# Designing a minibinder against an ATP-binding protein

Target, an ATP-binding protein or one domain of it: MKSTIIMMCGCCGSGKSTFSKKKEKEEGYIRLSIDEMVWEKYGRHGIDYPVEKYREILDNTDKELRQKLSELIIQGKNIVIDSSFWRKSTRESYRDFIEQVGINEGIVKEIQLIYLKSDYETLKNRLKIRNQSINANSPFEITNEILDHHFNGFQEPLNENEIIILQK

Starting binder, 67 residues in three helices: MSEEEEREARELLEIFRRLLEEQESEERVNAVFDTFRELFPSEYLGAEILDEMFESVKKAKEEVRRR

Structure prediction before any mutation:
Amino acid sequence: MKSTIIMMCGCCGSGKSTFSKKKEKEEGYIRLSIDEMVWEKYGRHGIDYPVEKYREILDNTDKELRQKLSELIIQGKNIVIDSSFWRKSTRESYRDFIEQVGINEGIVKEIQLIYLKSDYETLKNRLKIRNQSINANSPFEITNEILDHHFNGFQEPLNENEIIILQK
Amino acid sequence: MSEEEEREARELLEIFRRLLEEQESEERVNAVFDTFRELFPSEYLGAEILDEMFESVKKAKEEVRRR
């Protein structure tokens, strides 16, 4: 059986983790998440990491994810990658990697870029509420200026054969 | 990164630095950093900006410790 690989895409608060966990639970997809891999291996030892060590951790984790992805593709597994995929260049890099592993050898059926698109005002309100919950002991106000940078920084897929799912 | 992407990331870095200067404890410095990490993934910021954010956190914690 040939692999289908889903690349999750969308702003913070768009529901990527809920969607990818549902694929895992109900359709048997293997779920890969950079954030969870970092947490499981390195924990949360504060933000005092030396610059070189944190970048090394991120680089190593990306390499580990790509190695796992390659192994799972060869095994014929369906995979959902739960990451931000904010930049087009990152999406292109992952597509190129997956194609080198398998499409040319006929072991990859399809790469799906799934874009969870939501109303930005709804996402802004969710992020403000979540921030109050996360930082209840040491609150600071997430301003509209910060949130506008978040949404303006996201490189919305265009002509990347994306599958758009409108979220509420 | 395009020139506009670089400019936007630099603007964000300056907002981040000003916010850190307002914090009076390491716990609050951590909260600001954790929120920015969640909102702005490393792939958006780029390696140079991320390095400068880490240096700013280190500097902010040193300043808090001196008070």

The site had several neighboring parts. Binder helix 1 lay along the target helix carrying E145, I146 and H149, while helix 2 reached target F140 and H150. The following binder loop, residues 40 to 44, met the target loop from S84 to R87, and helix 3 faced target V51, Y54 and R55.

All structures here were computed, so every effect on binding is a prediction rather than a measurement. Each mutant was compared with the parent sequence, meaning the best design at that point, and mutations always refer to the binder.

## The edges of the site

Against the target, L12I made for a better predicted binder. Leucine and isoleucine both rested against target H149. Elsewhere, binder R18 gained a salt bridge to target E145, and binder A47 met target R55. Branching nearer the backbone may have adjusted how the helices sat. L12I was carried forward.

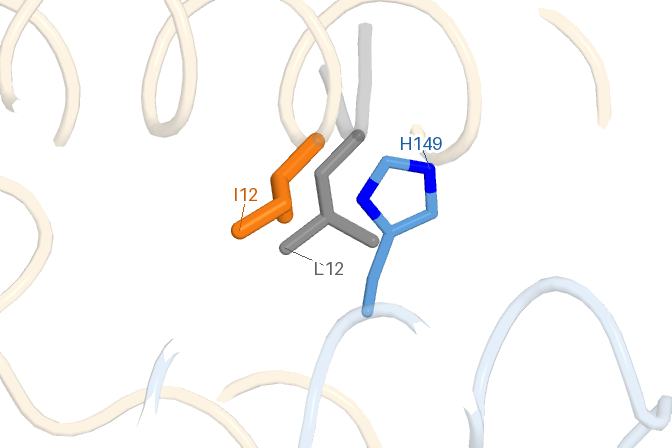
L12I beside target H149, with the old side chain gray, the new one orange and the target blue. The close-ups each come from a single predicted structure, whose polar contacts are dashed; the text goes by what most predictions agree on, which may be fewer bonds.

R18H/E43D left predicted affinity about level, and the parent sequence stayed. Histidine gave up the salt bridge to target E145. Aspartate, though shorter than glutamate, kept hydrogen bonds to target S84 and the backbone of W86 and R87, and added one to T90. Either carboxylate seemed able to serve this target loop.

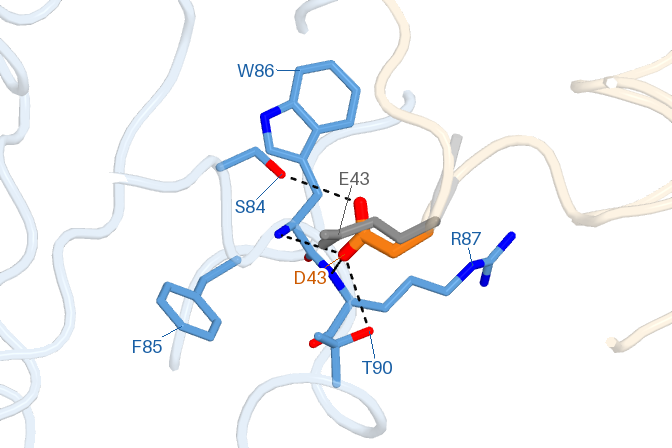
E43D with target S84, F85, W86, R87 and T90.

With E11D/F54Y, binding was expected to be comparable, and neither mutation was kept. Binder position 11 still lay against target H149. The new tyrosine held on to target V51 but lost phenylalanine's contact with target Y54, with no sign of benefit from the added hydroxyl.

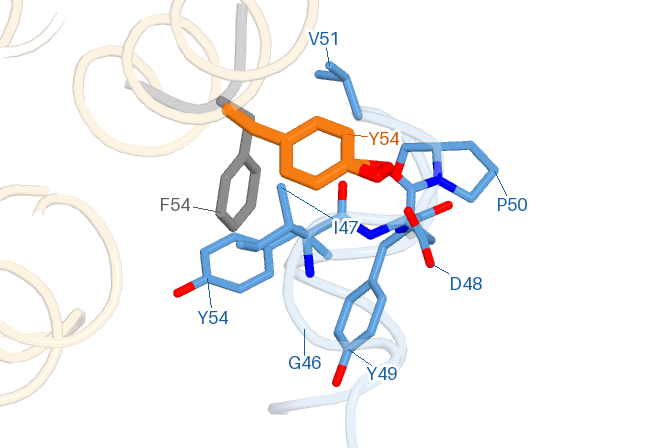
F54Y near target G46 through V51 and Y54.

The binder with R18Q was predicted to bind about as avidly as the parent sequence, which was retained. Glutamine made no lasting contact in place of the salt bridge to target E145. That ion pair therefore appeared dispensable, as is common where water competes for charged groups.

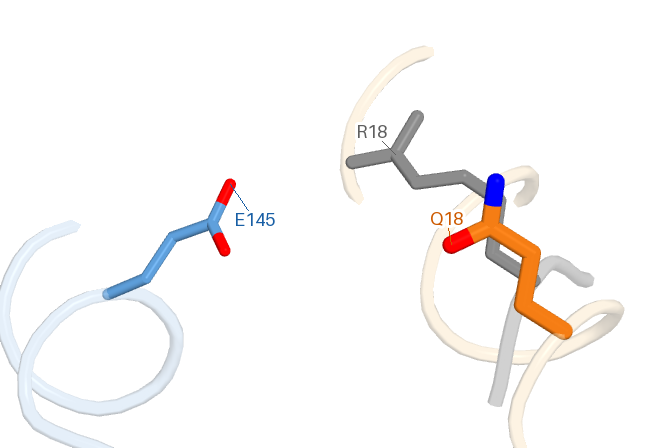
R18Q opposite target E145.

S25F made for a far worse binder in the predictions and was discarded. Serine, in the binder's first loop, had only grazed target S138, yet the mutant could not be placed reliably on the target. So slight a contact did not explain the loss; perhaps the turn needed a small polar residue.

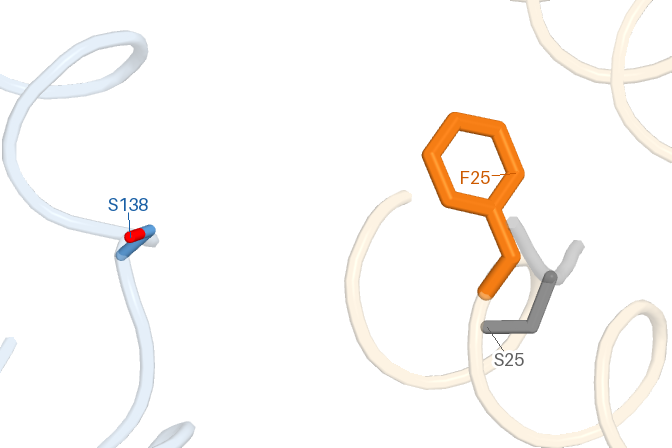
S25F beside target S138.

## The H149 helix and the nearby loops

Predicted affinity rose with E8D/Y44V. Binder E8 had lacked a stable partner, whereas aspartate hydrogen-bonded to target H149 and N152. Valine lost the backbone hydrogen bond from position 44 to target R87, but nestled against W86 as well as G153. The shorter side chains may have fitted more closely, though their contributions could not be separated. Both joined L12I in the parent sequence.

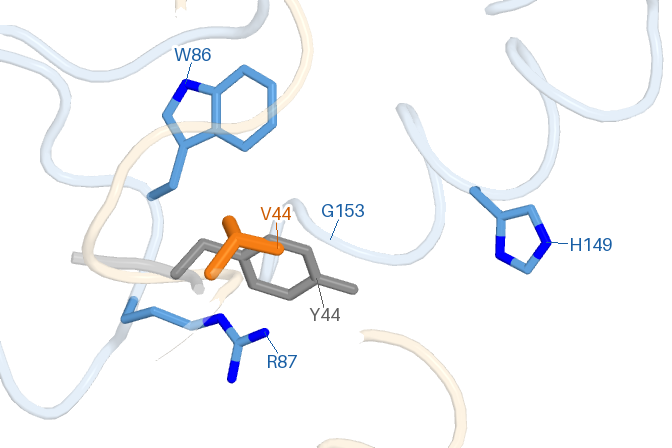
Y44V among target W86, R87, H149 and G153.

With Q23M/E38Q, modelled binding was comparable, so the pair was set aside. Methionine settled against target P139, which glutamine had only brushed. Binder position 38 lost its salt bridge to target R130 and was left skimming C12. Either both changes mattered little or they offset each other.

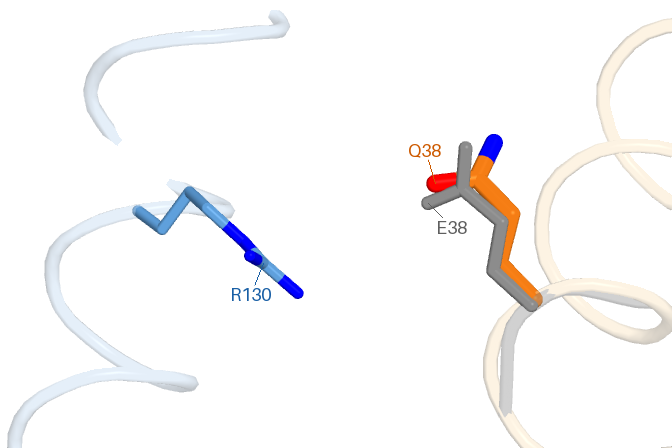
E38Q opposite target R130.

The binder with I15Q/F33R was expected to bind far less avidly than the parent sequence and was dropped. Glutamine still touched target E145 and I146 and added a hydrogen bond to H149. Arginine abandoned phenylalanine's contacts with target V51 and Y54, scarcely reaching W39. The binder shifted, and its D8 lost the hydrogen bonds to target H149 and N152. Putting polar groups on greasy surfaces was a plausible cause, but neither mutation could be blamed alone.

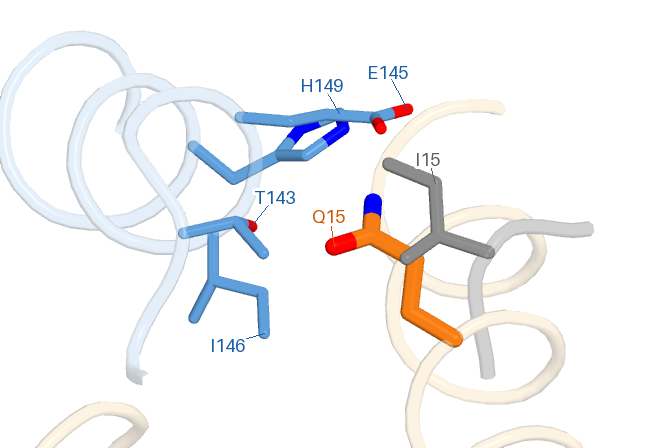
I15Q with target T143, E145, I146 and H149.

Q23M alone made for an essentially unchanged predicted binder and was not adopted. Methionine again turned a glancing contact with target P139 into a fuller one. Since this brought no gain, it had probably not been masking a cost of E38Q, and the salt bridge to target R130 also looked dispensable.

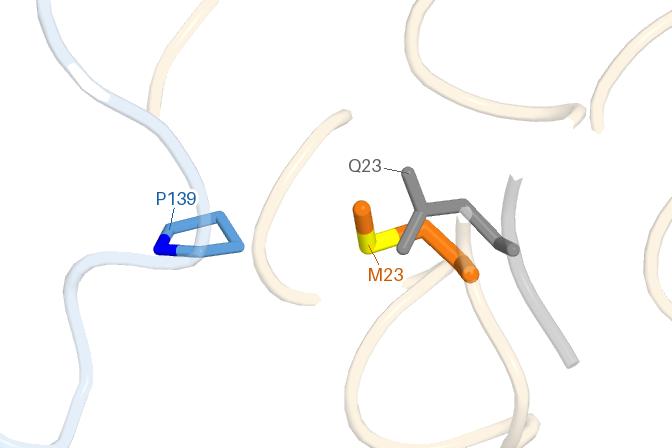
Q23M beside target P139.

Computed affinity fell with D8Q/L19Y, and the parent sequence stood. Glutamine hardly reached target H149 and N152, where aspartate had made hydrogen bonds. Tyrosine kept leucine's contact with target F140 and added I146, while binder A31 and V32 left target P139. The lost hydrogen bonds, the bulkier ring or both may have been responsible.

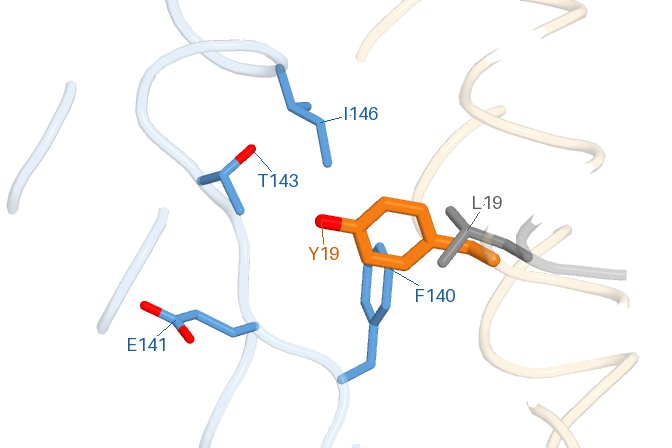
L19Y with target F140, E141, T143 and I146.

## The V51 to R55 face and the central loop

With R18K/L50R, binding was predicted to be far poorer, and the mutant was rejected. Lysine did not maintain the salt bridge to target E145. Binder L50 had leaned on target R55, and arginine now put a positive charge beside that positive side chain. Because other replacements of binder R18 had been tolerated, repulsion at position 50 was the likelier cause.

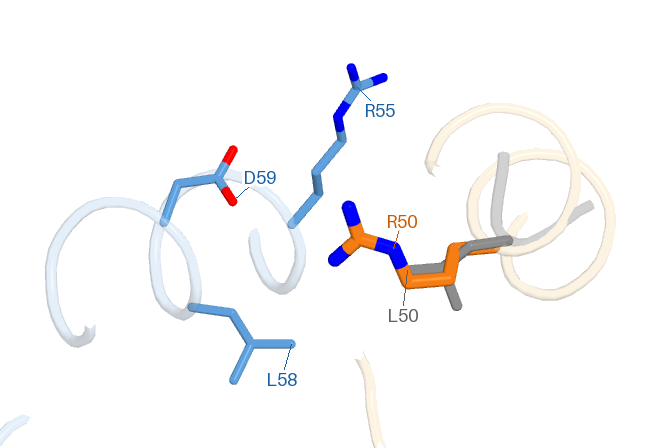
L50R near target R55, L58 and D59.

The binder with V44Y/A47P was expected to bind less avidly than the parent sequence and was not kept. The restored tyrosine touched target G153 but lacked valine's contact with W86. Proline pressed more closely on target R55, yet may have strained binder helix 3. The result agreed with a preference for valine at position 44 without isolating it.

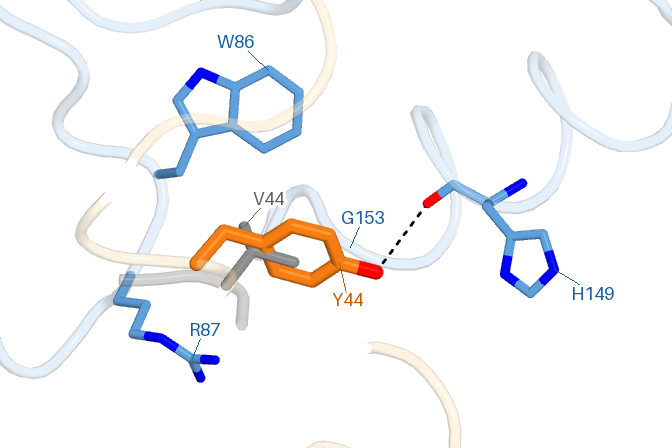
V44Y among target W86, R87, H149 and G153.

Against the target, N30L/P41V made for a far worse predicted binder, and it too was discarded. Binder position 30 stayed at the fringe of target G46 and V51. Binder P41 had sat against target S84 and W86, whereas valine only skimmed S84. Losing proline's fit and its restraint on the loop seemed the stronger explanation, though N30L could have contributed.

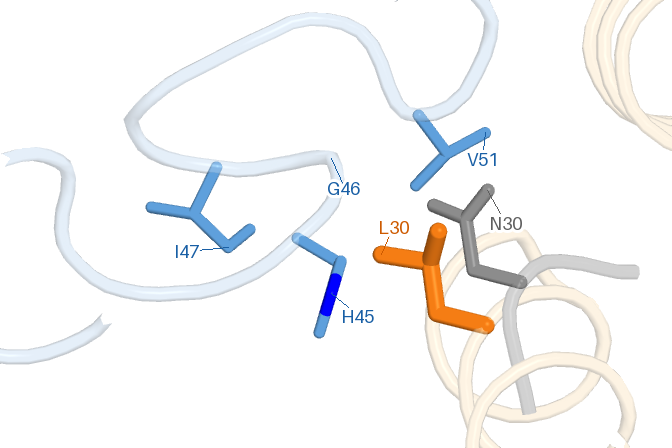
N30L near target H45, G46, I47 and V51.

Predicted affinity went up with F16H/F54I. Neither residue at binder position 16 held a lasting target contact. Isoleucine at 54 kept target V51 and Y54 but gave up E52 and R55. Meanwhile binder N30, E43 and D51 gained packing against target H45, T90 and R55, respectively. The binder may have settled more comfortably, but the contacts did not show which mutation helped. Both were carried forward.

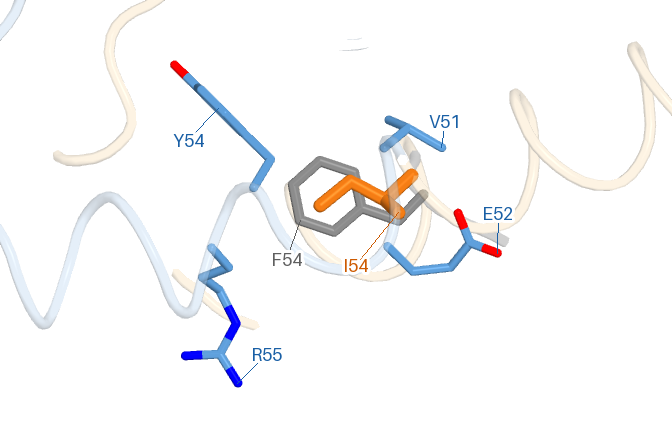
F54I facing target V51, E52, Y54 and R55.

## The I146 patch and the S84 to R87 loop

With I15V/F40Y, modelled binding was far poorer, leaving the parent sequence in place. Binder I15 had covered target E145 and I146, and binder F40 had lain against target I146, H149 and H150. Valine now just brushed target F140, and tyrosine target I146. The binder moved, and its E5 lost hold of target R87 and Q155. This patch probably tolerated poorly the smaller side chain, the added hydroxyl or both.

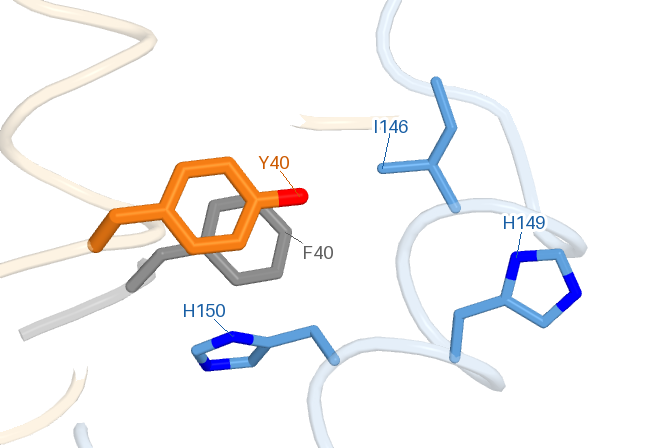
F40Y with target I146, H149 and H150.

The binder with L39Q/E43Y was predicted to bind far less avidly than the parent sequence and was rejected. Binder L39 had rested on target H150 and hydrogen-bonded to it through the backbone. Binder E43 had bonded to target S84, T90 and the backbone of W86 and R87. The mutant had no dependable placement, so new contacts could not be read. Glutamine presumably weakened nonpolar packing, and tyrosine, unlike aspartate, offered no carboxylate.

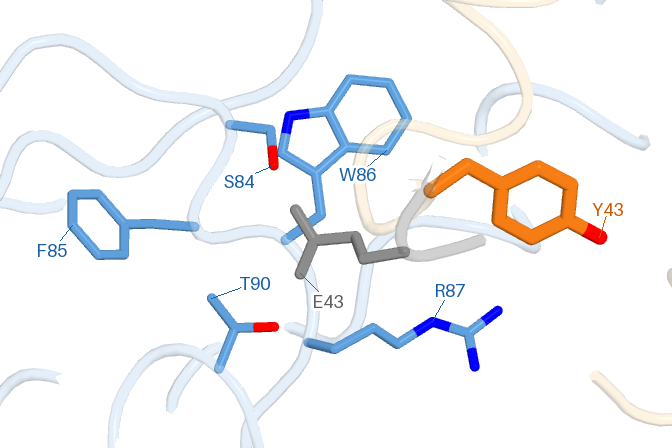
E43Y laid onto the parent sequence's pose, with target S84, F85, W86, R87 and T90.

## The whole interface

The best design carried E8D/L12I/F16H/Y44V/F54I. It was predicted to bind far better than the starting binder, with a confidently modelled interface.

Final sequence: MSEEEERDAREILEIHRRLLEEQESEERVNAVFDTFRELFPSEVLGAEILDEMIESVKKAKEEVRRR

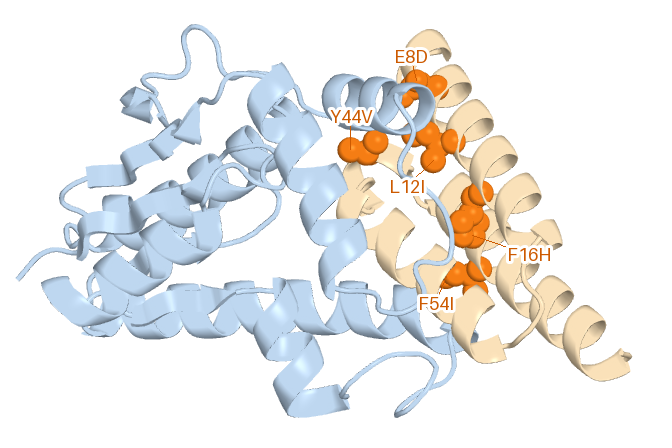
The final complex, with the target pale blue, the binder pale orange and side chains that differ from the start as orange spheres.

The predictions favored a nonpolar center of binder I15, L39, F40 and P41 against target I146, H149, H150 and W86, with binder F33 on target V51 and Y54. They favored a carboxylate, glutamate or aspartate, at binder position 43 for the target's S84 to R87 loop, and aspartate at binder position 8 for target H149 and N152. Compact branched side chains suited binder positions 12, 44 and 54, although only L12I improved the prediction in isolation, and most of these preferences were inferred from paired mutations.

The salt bridges from binder R18 and E38 appeared optional, and extra packing at position 23 added nothing evident. The predictions disfavored phenylalanine at binder position 25, a positive charge at 50 beside target R55, and mutants that made the nonpolar center smaller or more polar or removed the central loop's proline or carboxylate.